The target was holo-[acyl-carrier-protein] synthase from Bordetella parapertussis.

Target sequence: MSSVSAAGATPPASPGCIAGIGMDLLRIERIERALARHGDRFAQKILGPEELAKFHARRRRDPARGVRFLATRFAAKEAFSKAIGLGMRMPMSWRRVQTLNALGGRPVLVIGAELADWFDARFGAAHVSITDESDMAAAYVIVERKPAPDGRP

Starting minibinder sequence: DDDDEIIAALKKEMKILIAIMRKFGPTEELMDAFFDAFVEVLVRTDDDDDDDDEELLQLRWEFYQFYYAV

Predicted structure:
């Protein structure tokens, strides 16, 4: 007995909870090359203040971990920009969303004040997963529908 | 200024790369060249408001379509 509907494509953004999804897959070498060519100027254009502090701390211990930190956060910002349907257009920009860590190390998206009003008007929660393997960094973001004002299920 | 001329040349290169990838499909080399040009423009741009550069933002958005066009 099949529990999966195969009748046509299931509409995305159903009344359930998902409003958008985005992913990005990035060769770490691209980030490494950018850092080699432009130094900290590149990291400063991409990373928010808390991310930048973590980047410097990671790089001080192990330069390769700094590169991978930047690569995963670059990918996360890309994935987020796609999930919200804007790309890097106003009010979205690189530093206006950060991926930080909650207790236990779980990655969480922190939306900057300059973007928050736009985001909260359109979406509920945002969720991120990041990883890096071998030569690639990846990020996946989903954003939920904004909750209905009357609490309708 | 010298940066303005360099940025204009880099944007022209990015437009050409987009056109080639649209017609013939992306390759790692073409995507690397685009990424490098994009970063060069980004680091040369004033931090005050990168989001005012609609041309660069449009080029970046078009580039994203090649990552996920499957």
């Amino acid at each position: 007995m099949s529990s999966v509907s195969a009748a046509g494509a299931t509409p995305p953004a159903s009344p359930g909870c998902i409003a958008g999804i985005g992913m990005d897959l990035l060769r770490i070498e691209r980030i490494e090359r950018a850092l080699a060519r432009h130094g900290d100027r590149f990291a400063q254009k991409i990373l928010g203040p808390e991310e930048l502090a973590k980047f410097h701390a990671r790089r001080r211990r192990d330069p390769a971990r700094g590169v991978r930190f930047l690569a995963t956060r670059f990918a996360a910002k890309e994935a987020f920009s796609k999930a919200i349907g804007l790309g890097m257009r106003m009010p979205m920009s690189w530093r206006r969303v950060q991926t930080l860590n909650a207790l236990g190390g779980r990655p969480v998206l922190v939306i900057g004040a300059e973007l928050a009003d736009w985001f909260d008007a359109r979406f509920g929660a945002a969720h991120v997963s990041i990883t890096d393997e071998s030569d690639m960094a990846a990020a996946y973001v989903i954003v939920e529908r904004k909750p209905a004002p009357d609490g309708r299920p | 200024d010298d940066d303005d001329e360099i940025i204009a040349a880099l944007k022209k290169e990015m437009k050409i790369l987009i056109a080639i990838m649209r017609k013939f499909g992306p390759t790692e080399e073409l995507m690397d060249a685009f990424f490098d040009a994009f970063v060069e423009v980004l680091v040369r741009t004033d931090d005050d408001d990168d989001d005012d550069d609609e041309e660069l933002l449009q080029l970046r958005w078009e580039f994203y379509q090649f990552y996920y066009a499957v």

All structures and binding outcomes below were predicted computationally, and none was measured.

The first mutant was Y64Q/Y67K. Binder Y64 had contacted target E78 and K82, while Y67 only grazed the region around target D24. The mutant was predicted to bind more tightly than the starting design, and both edits were kept. Q64 hydrogen-bonded to target E78 and K82, and K67 added a salt bridge to D24 and a hydrogen bond to the L25 backbone. This charged patch probably suited flexible polar side chains.

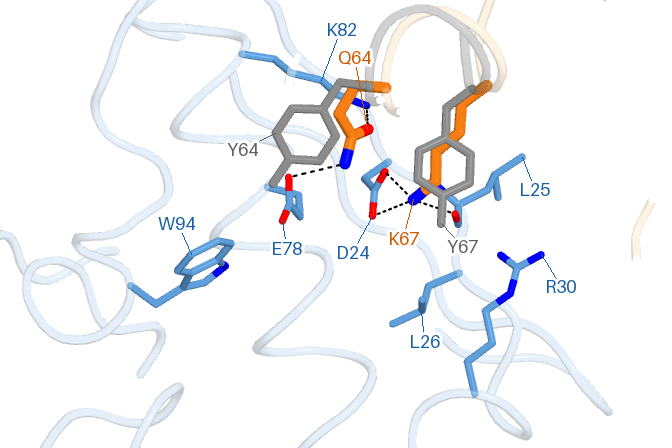
Y64Q/Y67K near target D24, L25, E78 and K82, with old side chains gray, new ones orange and target residues blue. These views use one predicted model apiece and draw its polar contacts as dashes; the text follows the consensus of the predictions, so the two can differ.

In D32F/F35L/R60A, D32 had paired with target R30 and R33, F35 had rested on R30 and F74, and R60 had contacted E78, S81 and W94. The modelled binder held the target far less firmly than the best design so far. F32 kept only packing contacts, L35 missed target F74, and A60 scarcely reached the target. The lost salt bridges and aromatic contact probably added up.

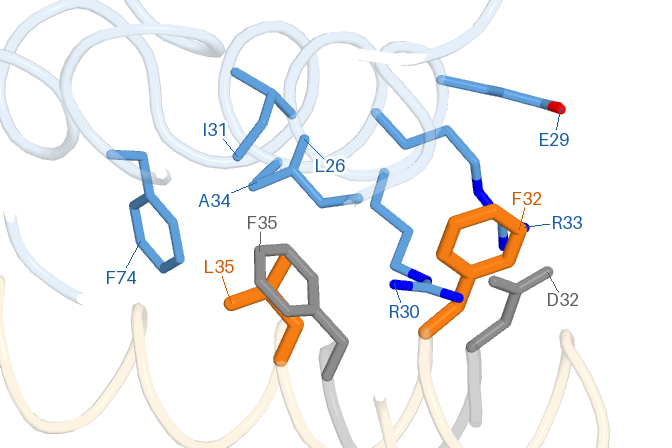
D32F and F35L near target R30, R33 and F74.

D32L/D50F/L57I/Y68W replaced aspartates paired with target R30 and R33 (D32) and K45 and R95 (D50), a leucine against M92, and a tyrosine hydrogen-bonded to M23 and K82. If tested, this mutant would be expected to come out behind the best design so far. All four new residues made only packing contacts, probably a poor exchange on so basic a surface.

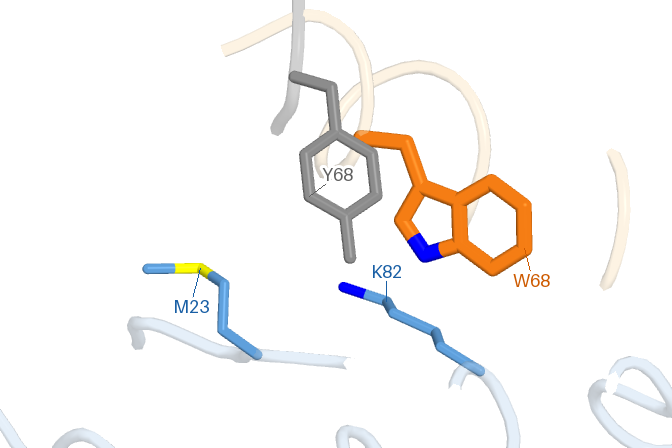
Y68W near target M23 and K82.

In M31S/D46P/D50E/L57M, M31 and D46 had only brushed target R30 and K45, respectively, while D50 paired with K45 and R95 and L57 lay against M92. Predicted binding was comparable, and the edits were not kept. E50 preserved both salt bridges, M57 moved to target M88, and the other two positions remained marginal.

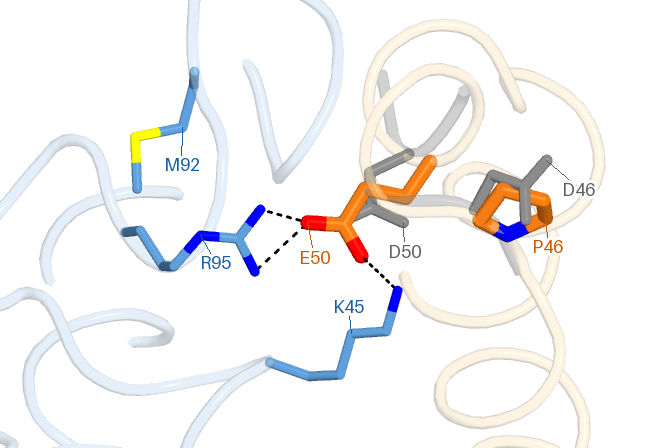
D46P and D50E near target K45 and R95.

F38L/D47E/W61E changed residues that had contacted target W94 (F38), R41 and K45 (D47), and M88 (W61). Computed affinity fell sharply. L38 made no stable contact, E47 switched to target R95, and E61 paired with R89. The new salt bridges apparently could not make up for the displaced contacts.

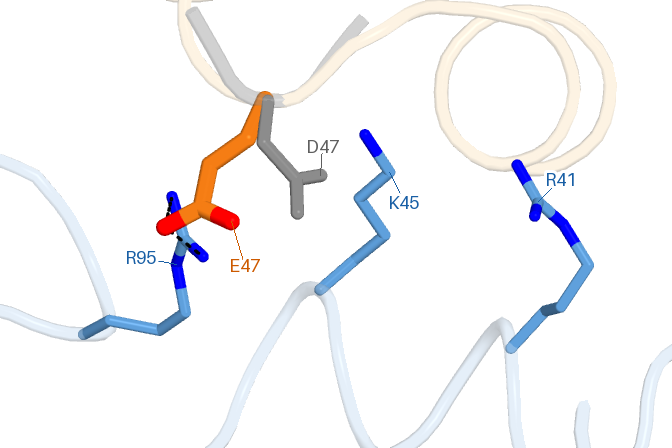
D47E near target R41, K45 and R95.

L42S/V43Y altered adjacent residues in binder helix 2, where L42 had packed against target K45 and I46, and V43 against H38, R41 and F42. The complex was predicted to be much weaker. The binder could not be placed reliably, so its new contacts were unknown. Serine may have removed needed packing, or tyrosine may have been too large.

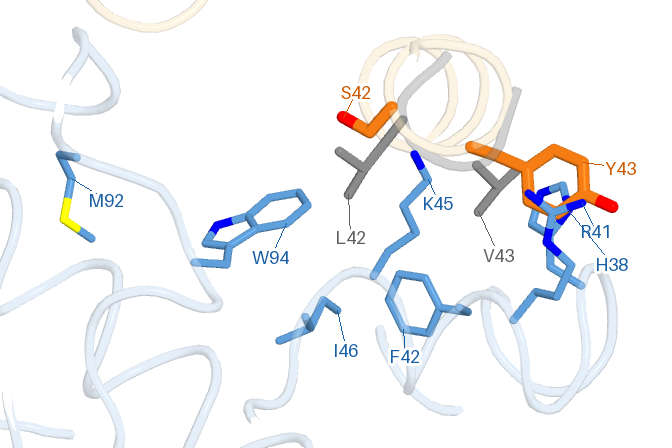
L42S/V43Y near target H38, R41, F42, K45 and I46.

In E28L/V43Q/R60L, E28 had formed salt bridges with target R27 and R30, V43 had also hydrogen-bonded through its backbone to R41, and R60 had paired with E78. The binder was predicted to hold the target much less firmly. L28 packed against target R27, Q43 kept the valine's packing partners, and L60 lay against M88 and W94. All three had lost their polar bonds, a plausible cause.

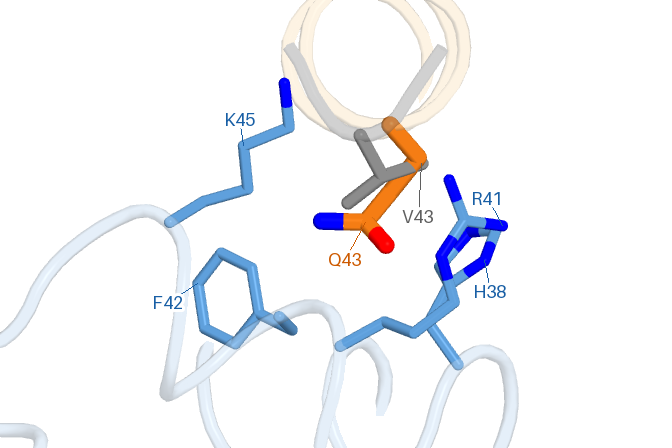
V43Q near target H38, R41 and F42.

F35Q/F38M/V39I/D47W replaced residues that had touched target R30 and F74 (F35), W94 (F38), A34 and F42 (V39), and R41 and K45 (D47). This mutant was expected to come out far behind the best design so far. I39 kept its partners, but Q35 lost target F74, M38 lost W94, and W47 formed no salt bridge. Both aromatic packing and charge pairing probably suffered.

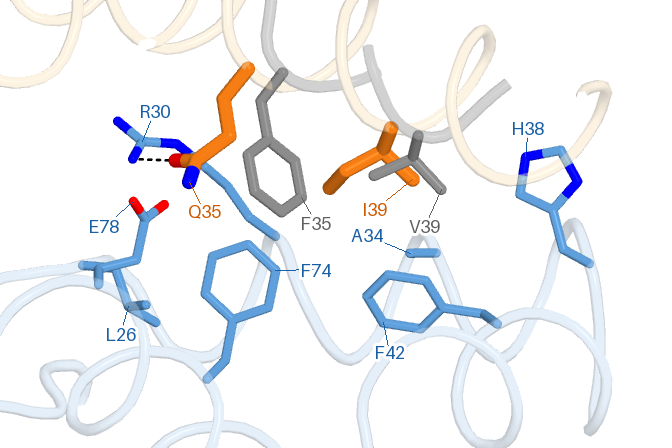
F35Q and V39I near target R30, A34, F42 and F74.

E28Y/D50R/L57M removed the acids paired with target R27 and R30 (E28) and K45 and R95 (D50), along with the leucine against M92. Predicted binding was poorer. M57 packed against target M88 and R89, Y28 made only glancing contact, and R50, although hydrogen-bonded to S93, sat near K45. Repulsion there probably compounded the loss of salt bridges.

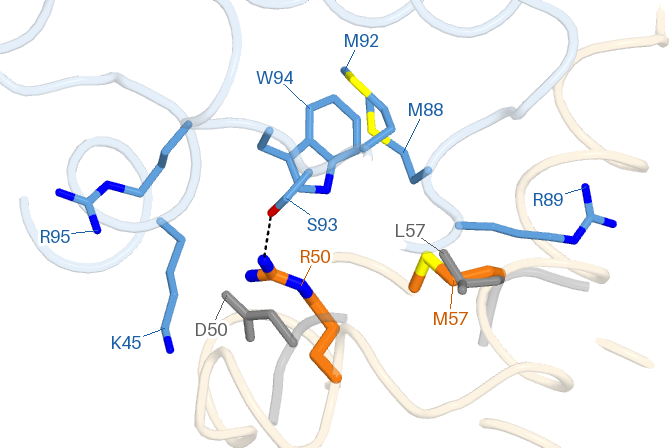
D50R and L57M near target K45, M88, R89 and R95.

In D36G/V43I, D36 had paired with target R33 and R37, and V43 had sat among H38, R41 and F42. Computed affinity fell. G36 lost contact, and I43 kept the packing but not the backbone hydrogen bond to target R41. Either loss could have mattered, and glycine may also have loosened the helix.

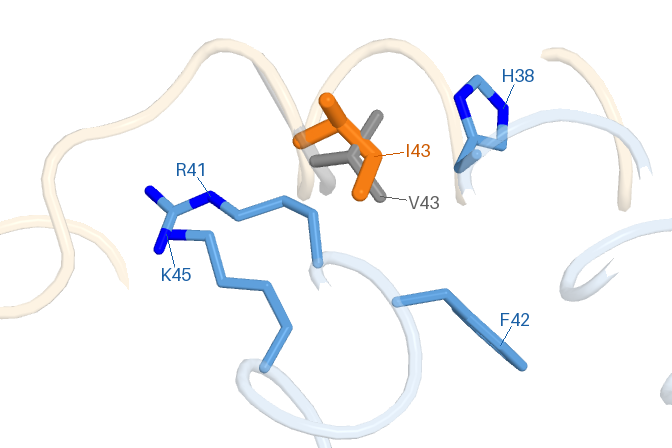
V43I near target H38, R41 and F42.

In K15R/L57Q/R60H/Y68D, K15 had made no lasting contact, L57 had touched target M92, R60 had contacted E78, S81 and W94, and Y68 had hydrogen-bonded to M23 and K82. The mutant was predicted to bind more tightly and became the best design so far. R15 stayed out of contact, Q57 packed against target M88 and R89, and D68 formed a salt bridge with K82. H60 packed against target M88 and W94 and, unlike alanine or leucine, still bonded to E78. That combination and the new charge pair were plausible contributors, although neither was isolated.

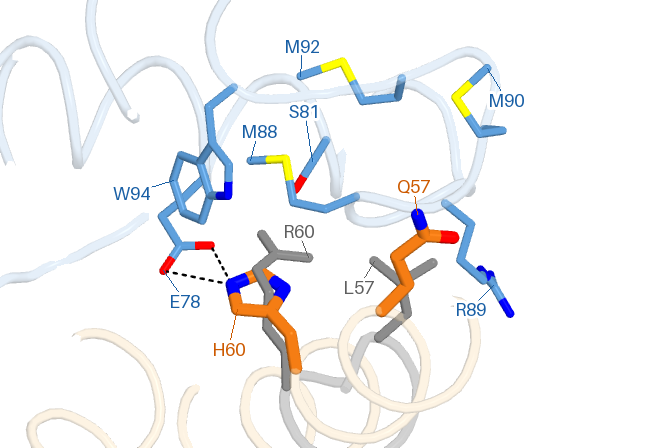
L57Q and R60H near target E78, M88, R89 and W94.

E13I/L56F/Q57V changed two residues without stable target contacts and the glutamine against target M88 and R89. The modelled binder held the target about as firmly, and the edits were not kept. V57 retained both partners, while I13 and F56 gained none. Binder D50 and D51 lost their salt bridges, so the contacts did not fully explain the tie.

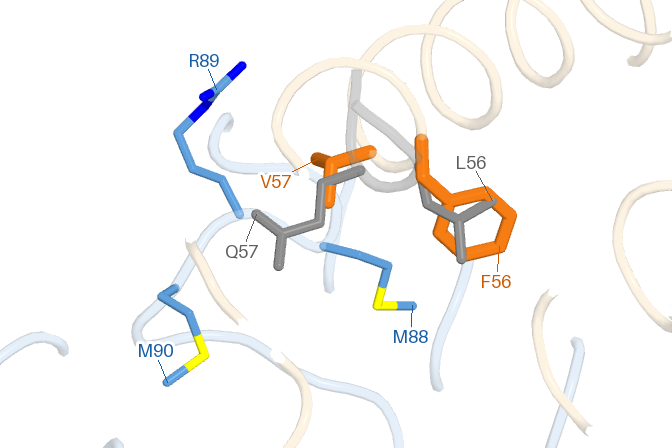
L56F and Q57V near target M88, R89 and M90.

In D32E/F35K/E40D/Q58M, D32 had paired with target R30 and R33, F35 had rested on R30 and F74, E40 had hydrogen-bonded to H38, and Q58 had grazed R89. The prediction placed this mutant behind the best design so far. D40 added a salt bridge to target R37 and M58 stayed marginal, but E32 lost R30. K35 gave up target F74 and brought a positive charge beside R30, probably an unfavorable pairing.

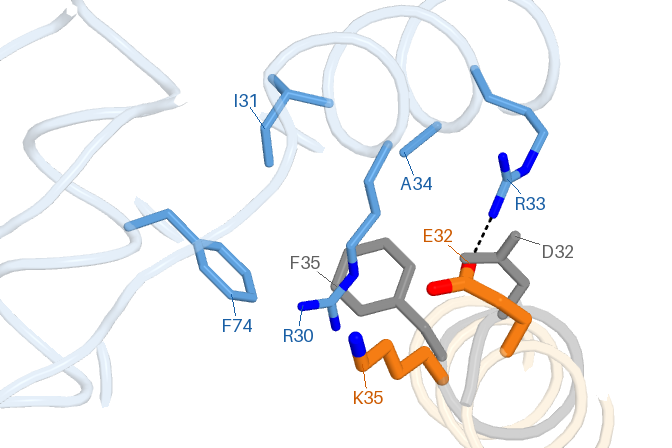
D32E and F35K near target R30, R33 and F74.

In M21A/M31I/D50E, M21 had lacked a stable contact, M31 had brushed target R30, and D50 had paired with K45 and R95. Predicted binding was better, and all three edits were carried forward. A21 stayed out of contact, I31 packed against target R30, and E50 kept both salt bridges. Elsewhere, binder F35 reached target I31 and binder D47 gained R95. Because D50E had also appeared in a neutral mutant, closer packing around binder positions 31 and 35 seemed the likelier explanation.

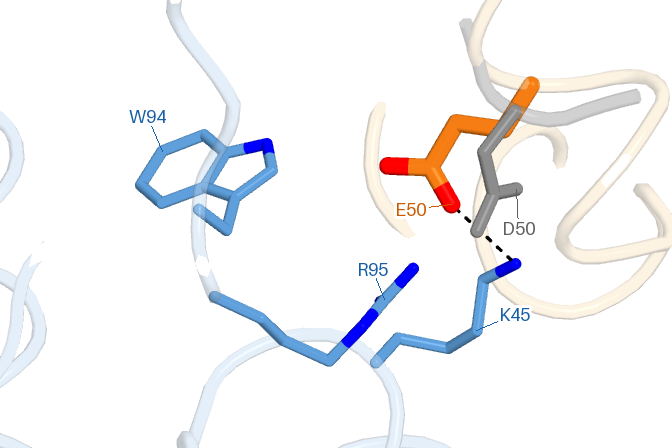
D50E near target K45, W94 and R95.

D36A/E40D/D51Q/Q57L changed residues that had contacted target R33 (D36), R37 and H38 (E40), M90 and R96 (D51), and the M88–M90 loop (Q57). Computed affinity fell. D40 kept its partners, but A36 and Q51 lost contact, and L57 packed without the glutamine's hydrogen bond to the target M90 backbone. The two missing salt bridges were a likely cause.

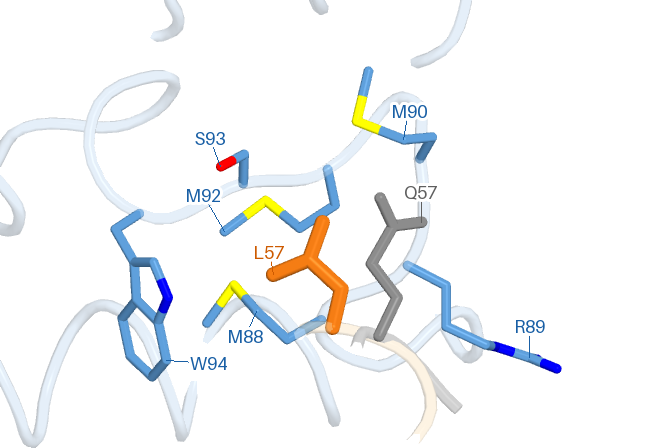
Q57L near target M88, R89 and M90.

In D47E/Q57Y/W61D/D68Y, D47 had paired with target K45 and R95, Q57 had contacted M88–M90, W61 had covered G85–G87 and R89, and D68 had paired with K82. The complex was predicted to be weaker. E47 lost both salt bridges, Y57 touched only target M88, D61 covered less of the loop despite a hydrogen bond to the M88 backbone, and Y68 traded its salt bridge for hydrogen bonds. The cost was probably shared.

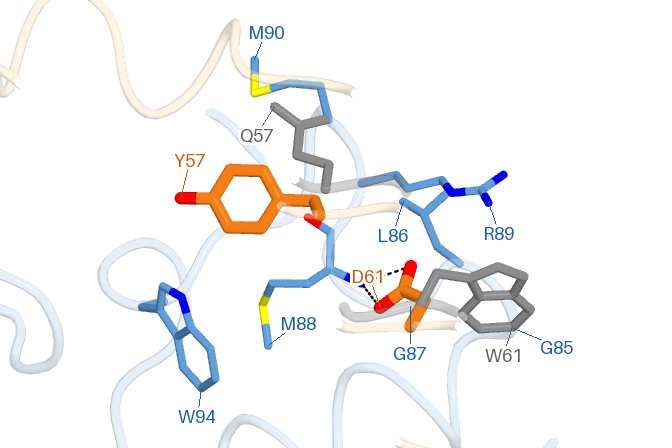
Q57Y and W61D near target G85 through M90.

F38N/V39A shortened side chains that had packed against target W94 and F42, respectively. The binder was predicted to hold the target about as firmly, and the edits were not kept. A39 still reached target F42, whereas N38 only skimmed W94. This suggested that the earlier mutants containing F38L or F38M had suffered mainly from their other edits.

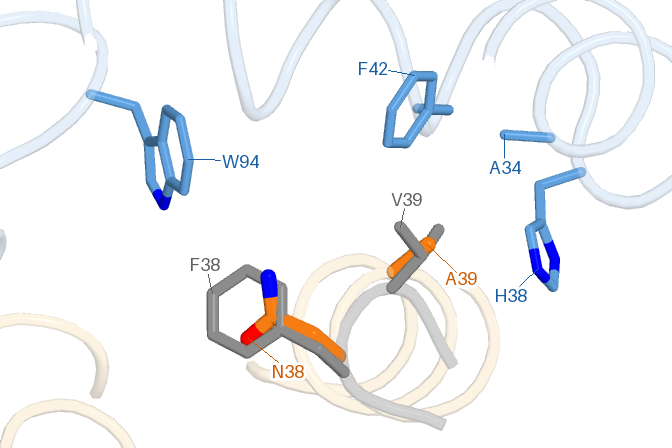
F38N/V39A near target F42 and W94.

In L42E/Q57V, L42 had packed against target K45 and W94, and Q57 had contacted M88–M90. This mutant was expected to come out behind the best design so far. E42 made only a backbone hydrogen bond to target K45, and V57 kept M88 and R89 but lost the bond to M90. Since Q57V had been tolerated in an earlier background, the missing leucine was the likelier cause.

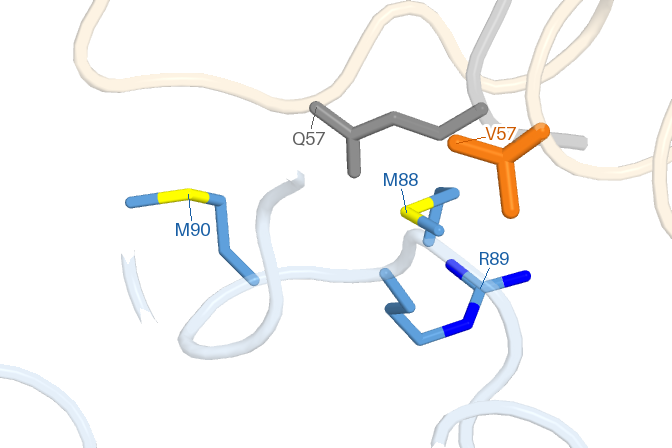
Q57V near target M88, R89 and M90.

In F35R/D47E, F35 had packed against target R30, I31 and F74, and D47 had paired with K45 and R95. Predicted binding was poorer. R35 formed a salt bridge with target D24 but gave up the packing, and E47 barely reached either partner. Both the ring and the shorter acid appeared to fit their sites better.

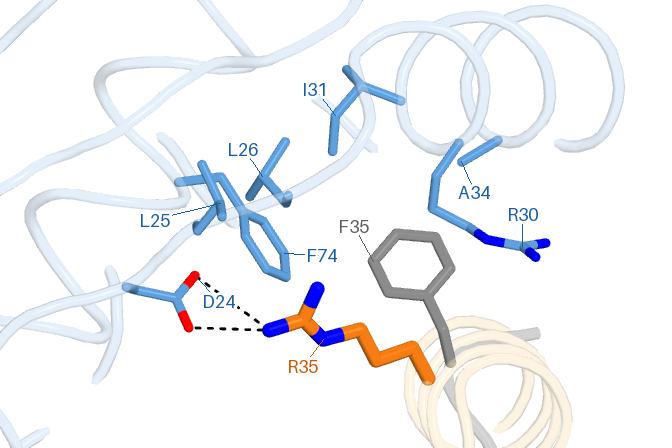
F35R near target D24, R30, I31 and F74.

The best design overall combined Y64Q/Y67K, K15R/L57Q/R60H/Y68D and M21A/M31I/D50E. It had a confidently modelled interface and was predicted to bind far better than the starting design.

Final sequence: DDDDEIIAALKKEMRILIAIARKFGPTEELIDAFFDAFVEVLVRTDDDDEDDDEELQQLHWEFQQFKDAV

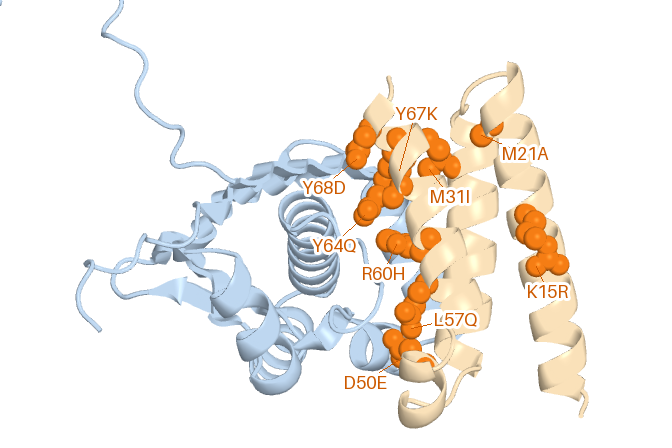
The final complex, with the target pale blue, the binder pale orange and side chains that differ from the start as orange spheres.

For this target, the predictions favored a binder that set acids against a largely basic surface, although every inference rested on grouped edits. Binder E28, D32, D36 and E40 met target R27, R30, R33 and R37, while binder D47, E50 and D51 met target K45, R95 and R96. Either acid served at binder position 50, but aspartate appeared preferable at 47. Nonpolar packing came from binder F35 against target R30, I31 and F74, with binder I31 alongside, from binder L42 and V43 around the target's H38–K45 stretch and W94, and from binder W61 across the target's G85–R89 loop. In helix 4, the favored residues were polar and matched to their partners: binder H60 and Q64 for target E78, binder K67 for target D24, and binder D68 for target K82.

Binder positions 38, 39 and 57 tolerated some variation. The predictions argued against removing the paired acids, placing positive charges beside target R30 or K45, enlarging binder V43, or giving up the packing of binder F35, L42 or W61, even in exchange for a new salt bridge.